Side-chain edits to a nanobody against endoplasmic reticulum resident protein 27

The target, endoplasmic reticulum resident protein 27 from Sauria: MRSSILWGFYVMFFVGYAEEVSTSEGTVKGPRKPVLLEDVAATEAFINAAEVVVVGFFKDSERPEVSEFLIMVQNIPEVPFAIANGSQVLSHYNVTRNTISLFRMVDNKRQDVEIEDIKGLDANKLSRFVRANELRWVTEYNPMTAVGLFDSVVETHLLLLTNKSSPMHTEMMNKYREAAKLFQGKLLFILVDILAKGNDRVMSYFHLKKSQLPALAAYHTPDEEQEVLSLDDISVEIIKEFCDGFLQKLQAKEKLKTEDKVLKEEL

The starting binder, a 114-residue nanobody: QVQLQESGGGLVQAGGSLRLSCAASGSDGPIDNMGWYRQAPGKQREFVAISFEDSTIYAGSVKGRFTISRDNAKNTVYLQMNSLEPEDTAVYYCNVIDLIRRYWGQGTQVTVSA

Computed backbone of the complex, before any changes:
């Protein structure tokens, strides 16, 4: 009886807050509650509105998993969160169990955690799932983001090796991010801060010295093809030209392999 | 160059257990990301579990039955597989991420009979 009353009040409280969808009035605070998504059109709009979003697809809003999701929302203010519970929405997204989904623009991917057991799931585990799969137009490299970077179907990485304390860093990141949008689904753009623990080993891998930074390194994970470019100045045009050249190199290599295989089979 | 040595696969009856291990050698420093993927016949390779720093992530299909662990002194990752089902039959691949490089083991066959 007591838990039924608390649950009812709890549900009404969150529904009331979620009804103010997308009306945040330019404050630093941003909403600490998820957006309530009531139909497929609203859900698609939400997914397409940011680089990374997280949607809780809940058939049963009274489960403890919903509470853990709400705790995670408070812990990750930089990611937009939503709840969808309409049967039409759940069917459209092929949800048969309570599911937490991360959607990201950079590779057009959806990553899921299905909720089946309340004992093993907590807000910290959910937060680690989000952090590991949070790929953006530019993703900063660390051991957690490396999980998502290597799980992406995009097998070509562009690394910008730099010192984040540089006074030009903000302008450089603006150009790097702008260029990344031209290569959606083709390259993952990665920021490597050489001062972060262990990241200086990346310079050794590419045979780079600190005096050559900032530098771009293109890398194709399956065959370890690479190109390096030390930068005097950064522009979208320079980045685009470097990436296009590397992608063309990979395409030419694949064409030669196919032609050589066909020739050997005919002989 | 990182080299991976896998062991522990084999044939087991449904409801049984196996423990896979994968030892990594040849890294210039600590390896932060170690994990397991699997590929059933005619299917795409799928994620099973990964251990990084003090964190673990599991695929939903194995949660509660499989446990990933590691011995950092030996650069070795383990997969304890309990309550095995015929659907767990696959080649299991060790996976290591060392900075910007991903390495795969040769795979070890796990077969779960009814």
């Amino acid at each position: 009886m007591r838990s039924s009353i608390l649950w009812g009040f709890y549900v009404m409280f969150f529904v009331g807050y979620a009804e103010e969808v997308s009306t945040s009035e330019g404050t630093v605070k941003g909403p600490r509650k998820p957006v309530l998504l009531e139909d497929v059109a609203a859900t698609e709009a939400f997914i397409n509105a940011a680089e990374v979003v997280v949607v809780g697809f809940f058939k049963d809003s009274e489960r403890p998993e919903v509470s853990e999701f709400l705790i995670m929302v408070q812990n990750i203010p930089e990611v937009p969160f939503a709840i969808a519970n309409g049967s039409q929405v759940l069917s459209h997204y092929n949800v048969t169990r309570n599911t937490i989904s991360l959607f990201r623009m950079v590779d057009n991917k959806r990553q899921d955690v299905e909720i089946e057991d309340i004992k093993g799931l907590d807000a910290n585990k959910l937060s680690r799932f989000v952090r590991a799969n949070e790929l953006r137009w530019v993703t900063e490299y660390n051991p957690m983001t490396a999980v998502g970077l290597f799980d992406s179907v995009v097998e070509t990485h562009l690394l910008l090796l730099t010192n984040k304390s540089s006074p030009m860093h903000t302008e450089m990141m603006n150009k790097y991010r702008e260029a990344a949008k031209l290569f959606q689904g083709k390259l993952l753009f990665i920021l490597v801060d050489i001062l972060a623990k262990g990241n200086d080993r990346v310079m050794s891998y590419f045979h780079l010295k600190k005096s050559q930074l900032p530098a771009l390194a293109a890398y194709h994970t399956p065959d370890e093809e690479q190109e390096v470019l030390s930068l005097d100045d950064i522009s979208v045009e320079i980045i685009k030209e470097f990436c296009d050249g590397f992608l063309q190199k990979l395409q030419a290599k694949e064409k030669l392999k196919t032609e050589d295989k066909v020739l050997k089979e005919e002989l | 160059q990182v080299q991976l040595q896998e062991s522990g696969g084999g044939l087991v009856q449904a409801g049984g257990s196996l423990r896979l291990s994968c030892a990594a050698s040849g890294s210039d420093g600590p390896i932060d990301n170690m994990g397991w993927y699997r590929q059933a016949p005619g299917k795409q390779r799928e994620f099973v579990a990964i251990s990084f720093e003090d964190s673990t992530i599991y695929a939903g299909s194995v949660k509660g039955r499989f446990t990933i662990s590691r011995d950092n002194a030996k650069n070795t990752v383990y997969l304890q597989m309990n309550s095995l089902e015929p659907e767990d039959t696959a080649v299991y691949y060790c996976n290591v991420i060392d900075l910007i490089r991903r390495y795969w083991g040769q795979g070890t066959q796990v077969t779960v009979s009814a």

Numbering runs sequentially along each chain, without an antibody scheme, and every residue named here above 120 belongs to the target. All structures and binding outcomes were computed, and none was tested experimentally.

The site was largely helical. Target Pro143, Met144, Ala146, Val147 and Phe150 offered a nonpolar surface to the binder's loops, while Val202, Tyr205, Phe206 and Tyr219 met CDR3. Target Arg128, Asp151, Arg201 and Glu224 supplied charges. Each step edited the best design so far, called the template.

The first step changed Asn33 to Asp in CDR1 and Ser55 to Tyr in CDR2. Asn33 had hydrogen-bonded to the backbone of target Pro143, and Ser55 to target Arg128. The predicted advantage went to the template. Asp33 merely rested against Pro143, and Tyr55 lay against Arg128 and Met144. Both hydrogen bonds were gone, a plausible cost, though neither edit was tested alone.

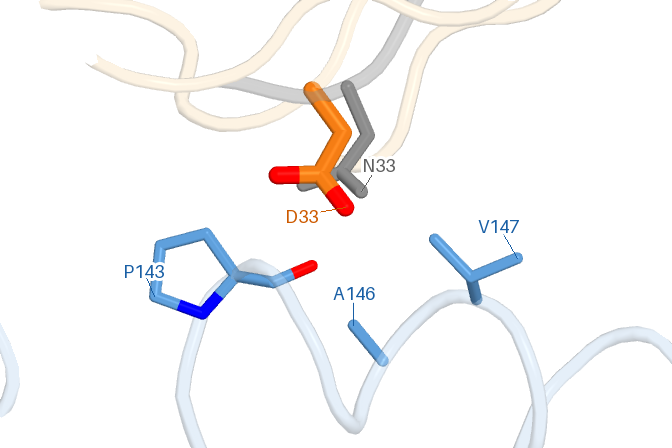
Asn33 to Asp beside target Pro143, Ala146 and Val147, with the old side chain gray, the new one orange and target residues blue. In every panel, a dashed line is a polar contact in that particular model; the text goes by what most predictions agree on, which may be fewer bonds.

The next step changed Glu53 to Ile in CDR2, where the glutamate had leaned on target Pro143. Carrying this edit, the nanobody was predicted to bind more strongly, and it became the template. Ile53 made no lasting target contact, although framework Tyr37 now packed against target Asp151. The contacts explain little here, but removing a charge from beside a nonpolar surface may have helped.

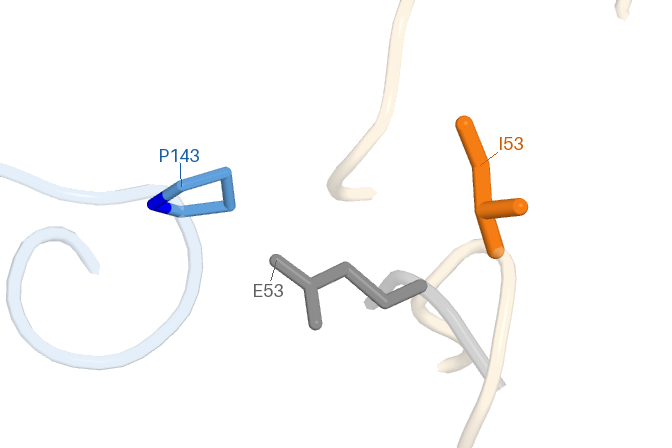
Glu53 to Ile beside target Pro143.

Gly29 to His in CDR1 was then paired with Leu99 to Met in CDR3. Gly29 had only grazed target Arg201, while Leu99 had packed against it and made a backbone hydrogen bond to target Tyr141. Introducing the pair raised predicted affinity, and both edits were kept. His29 packed against Arg201 and hydrogen-bonded to it. Met99 retained the backbone bond and touched Tyr141, Asn199, Val202 and Tyr205. Binder Asp98 traded its salt bridge with Arg201 for hydrogen bonds to Tyr205. Either edit, or the rearrangement, could account for the gain.

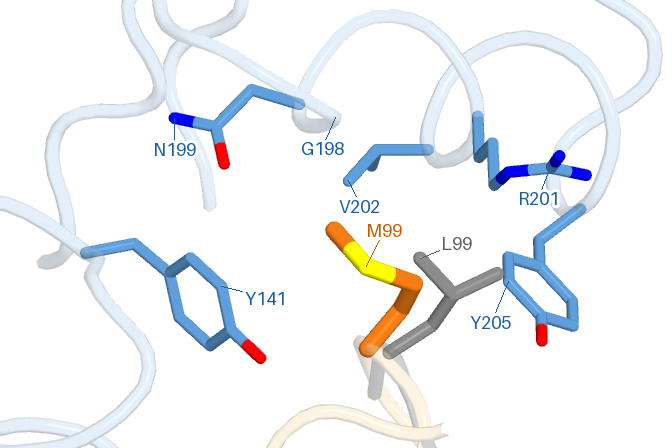
Leu99 to Met among target Tyr141, Asn199, Arg201, Val202 and Tyr205.

Next came Phe52 to Tyr in CDR2 with Asp98 to Ile in CDR3. Phe52 had covered target Pro143, Met144 and Val147, and Asp98 had held target Tyr205. The computed comparison favored the template by a wide margin. Tyr52 kept only Met144, Ile98 found no stable partner, and His29 lost its hydrogen bond to Arg201. Despite a new salt bridge from binder Asp32 to Arg201, the losses in two loops probably dominated.

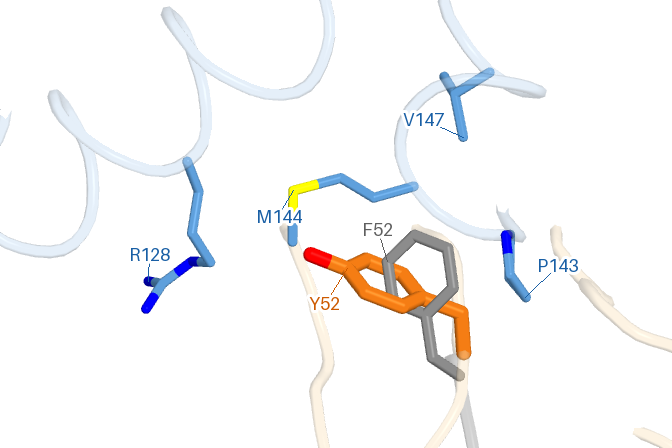
Phe52 to Tyr near target Arg128, Pro143, Met144 and Val147.

Another step combined Ser55 to Arg with Arg102 to Lys in CDR3. By now Ser55 only brushed target Met144, whereas Arg102 packed on target Phe150, hydrogen-bonded to its backbone and formed a salt bridge with Asp151. The variant was predicted to be a far weaker binder. It could not be placed reliably on the target, so its contacts are unknown. Lysine keeps the charge but lacks the flat guanidinium group that can serve several partners at once, and Arg55 may also have been repelled by target Arg128.

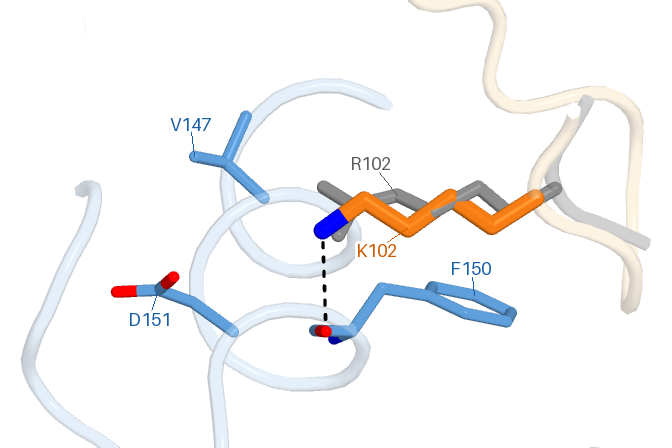
Arg102 to Lys near target Val147, Phe150 and Asp151.

Ser55 to Trp was tried with Ile100 to Gly in CDR3. Unlike the lightly engaged serine, Ile100 had nestled against three target aromatics, Tyr205, Phe206 and Tyr219. These edits sharply lowered predicted affinity. Again no dependable binding arrangement emerged. Glycine would leave that hydrophobic space empty, though the bulk of Trp55 could also have interfered.

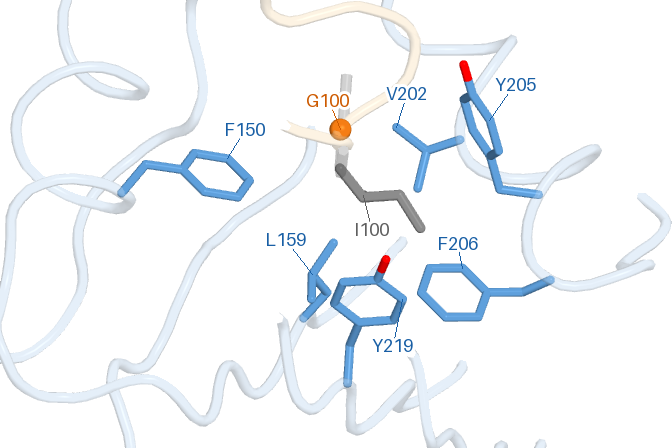
Ile100 to Gly, overlaid on the template's pose, among target Phe150, Leu159, Val202, Tyr205, Phe206 and Tyr219.

The following step made Asp28 to Glu in CDR1 and Ile97 to Lys in CDR3. Asp28 had formed a salt bridge with target Arg201, and Ile97 had sat on target Ala146 and Phe150. The template held a large predicted advantage. The variant's position on the target was uncertain. Burying a lysine against nonpolar residues seems the likelier problem, but the longer acid at 28 was not assessed separately.

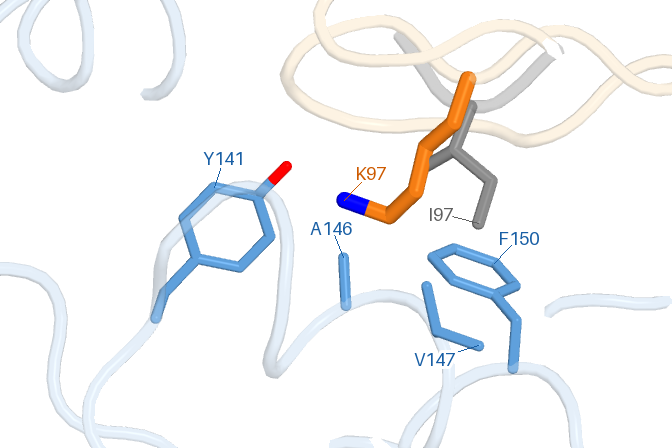
Ile97 to Lys, overlaid on the template's pose, near target Tyr141, Ala146, Val147 and Phe150.

Ser55 to Gly was then combined with Met99 to Ala. Ser55 still had only slight contact with target Met144, while Met99 touched target Tyr141, Asn199, Val202 and Tyr205. With both edits, the nanobody was expected to bind more tightly, and it replaced the template. Gly55 grazed Arg128, and Ala99 packed against Arg201. Binder Ile100 took over the backbone bond to Tyr141 and gained packing on Tyr141 and Phe150, while losing Tyr219, and Asp98 released Tyr205. A smaller neighbor may have let Ile100 settle better, although Gly55 could share the credit.

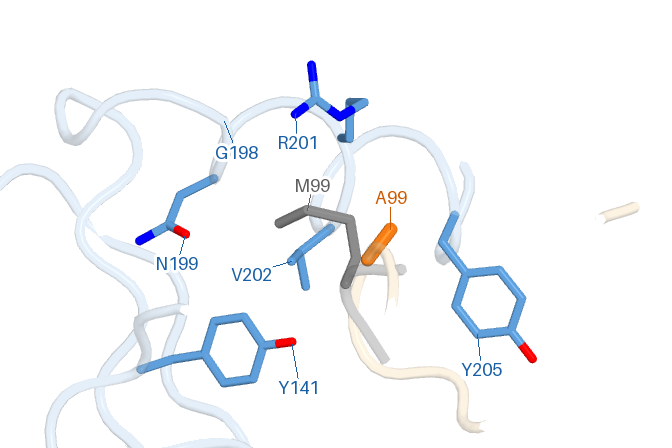
Met99 to Ala among target Tyr141, Asn199, Arg201, Val202 and Tyr205.

Asp32 to Phe changed a CDR1 residue that had rested on target Pro143. Introducing it reduced predicted affinity. Phe32 reached Tyr141 and Asn142 as well as Pro143, and Asp98 regained its salt bridge with Arg201, but the backbone bond to Tyr141 moved from Ile100 to Ala99. The ring may have nudged CDR3 out of a better arrangement, so touching more of the target was not enough.

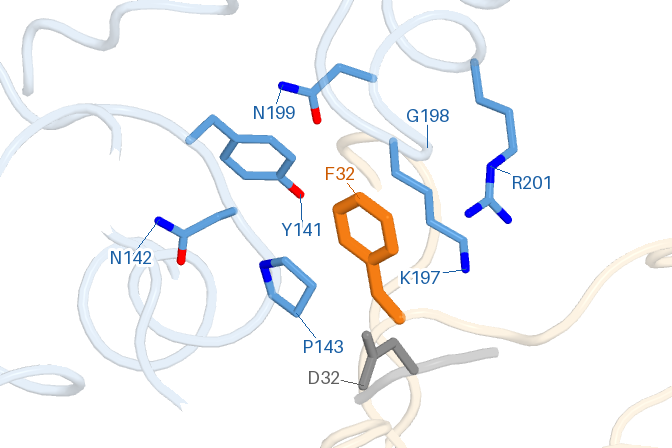
Asp32 to Phe near target Tyr141, Asn142, Pro143 and Arg201.

Phe52 to Tyr returned, this time with Arg101 to Asn in CDR3. Phe52 had lain across target Pro143, Met144 and Val147, and Arg101 had packed on target Tyr205 and paired with Glu224. The prediction strongly favored the template. Tyr52 touched Arg128 and Met144, and Asn101 hydrogen-bonded to Tyr219 but lost both of the arginine's partners. The missing salt bridge probably mattered. Tyrosine had also left Pro143 and Val147 in both attempts, suggesting that its hydroxyl suited this patch poorly.

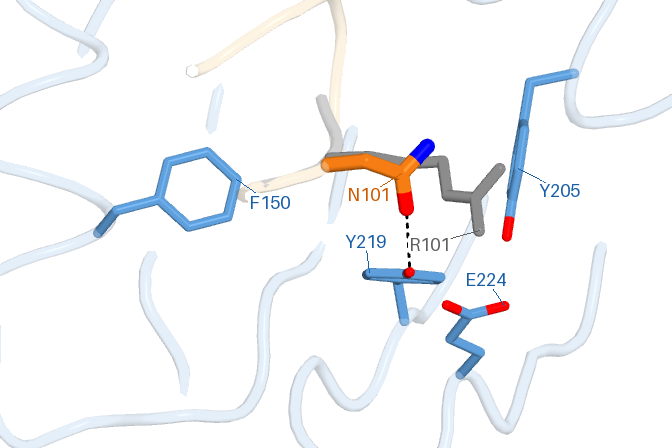
Arg101 to Asn near target Phe150, Tyr205, Tyr219 and Glu224.

Ile50 to Tyr in CDR2 was paired with Ile100 to Leu. Ile50 had touched target Val147, while Ile100 fitted among target Tyr141, Phe150, Leu159, Val202, Tyr205 and Phe206. So edited, the nanobody was modeled as a much weaker binder. Tyr50 still met Val147, but Leu100 lost Phe150, Tyr205 and Phe206, and binder Tyr37 and Ile57 lost packing too. Leucine branches farther from the backbone than isoleucine and may have fitted the pocket badly, or the larger Tyr50 may have shifted the interface.

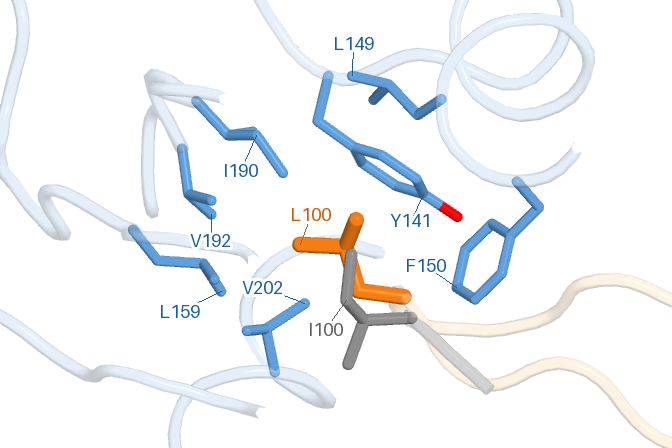
Ile100 to Leu among target Tyr141, Phe150, Leu159, Ile190 and Val202.

Phe52 to Trp was made alone, at the ring covering target Pro143, Met144 and Val147. It increased predicted affinity and was carried forward. Trp52 kept all three contacts, extended to Arg128 and Ala132, and hydrogen-bonded to the backbone of Pro143. The indole probably helped by offering a broader nonpolar face together with an NH donor, placed differently from tyrosine's hydroxyl.

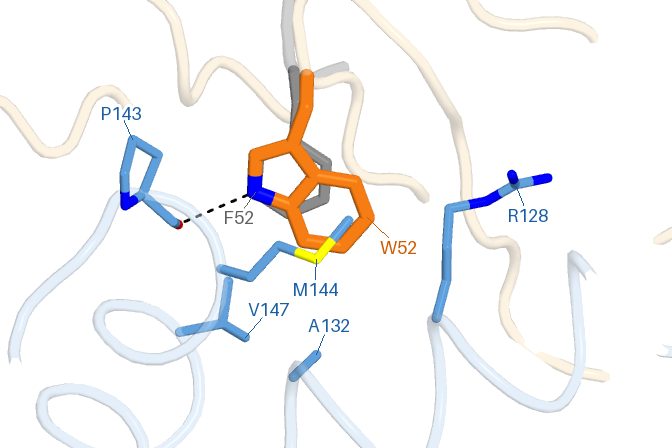
Phe52 to Trp among target Arg128, Ala132, Pro143, Met144 and Val147.

Ile57 to Val shortened a CDR2 side chain that had lain against target Arg128. The computed advantage stayed with the template. Val57 touched the same arginine, so the contacts give no clear explanation. Having one carbon fewer may have left the packing looser.

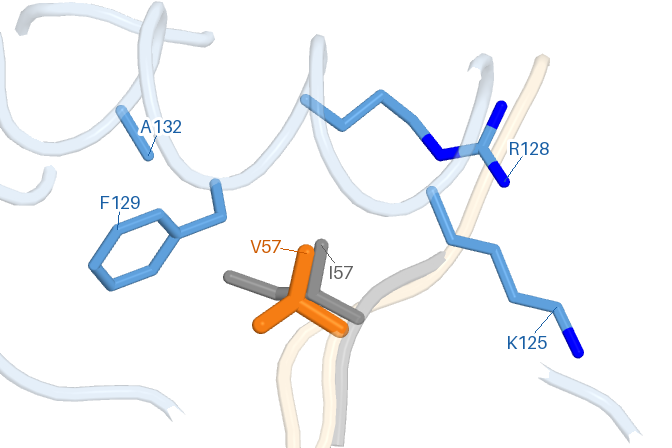
Ile57 to Val near target Lys125, Arg128, Phe129 and Ala132.

Ala99 to Gly removed the methyl group that had packed against target Arg201. The resulting nanobody was expected to bind more weakly than the template. Gly99 lost that contact and took the Tyr141 backbone bond from Ile100, which gained packing on Tyr205. The lost methyl and a more flexible loop are plausible causes.

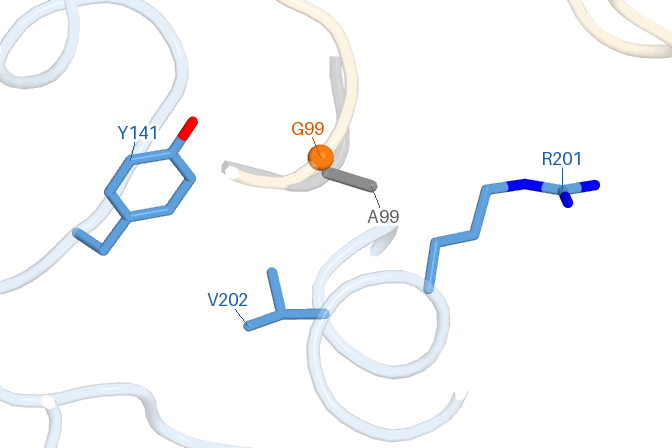
Ala99 to Gly near target Tyr141, Arg201 and Val202.

The best design overall carried Gly29 to His, Phe52 to Trp, Glu53 to Ile, Ser55 to Gly and Leu99 to Ala. Its interface was modeled with confidence, and it was predicted to bind far better than the starting nanobody.

Its sequence: QVQLQESGGGLVQAGGSLRLSCAASGSDHPIDNMGWYRQAPGKQREFVAISWIDGTIYAGSVKGRFTISRDNAKNTVYLQMNSLEPEDTAVYYCNVIDAIRRYWGQGTQVTVSA

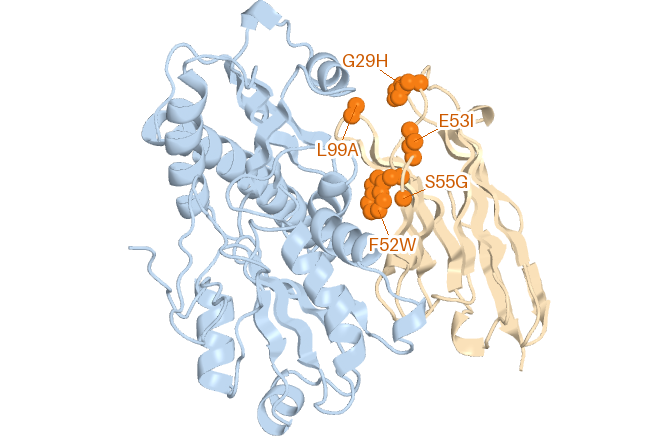
The whole final complex, with the target pale blue, the binder pale orange and side chains that differ from the start as orange spheres.

The predictions favored a hydrophobic center with charged partners around it. On the binder, that meant Trp52 across target Pro143, Met144 and Val147, Ile50 on Val147, Ile97 on Ala146 and Phe150, and Ile100 in the pocket lined by Tyr141, Phe150, Leu159, Val202 and Phe206. Arg101 and Arg102 paired with target Glu224 and Asp151 while packing on aromatic rings, and Asn33 and Tyr37 supplied hydrogen bonds. The favored design also had His29 and a small Ala99 against target Arg201, Ile57 against Arg128, and isoleucine in place of glutamate at 53.

The clearest edits to avoid, each predicted to weaken binding alone, were phenylalanine at 32, valine at 57 and glycine at 99. Evidence from paired edits was less direct, but it argued against bulk at 55, tyrosine at 50 or 52, a charge at 97, and replacing Ile100, Arg101 or Arg102, even with a close chemical relative.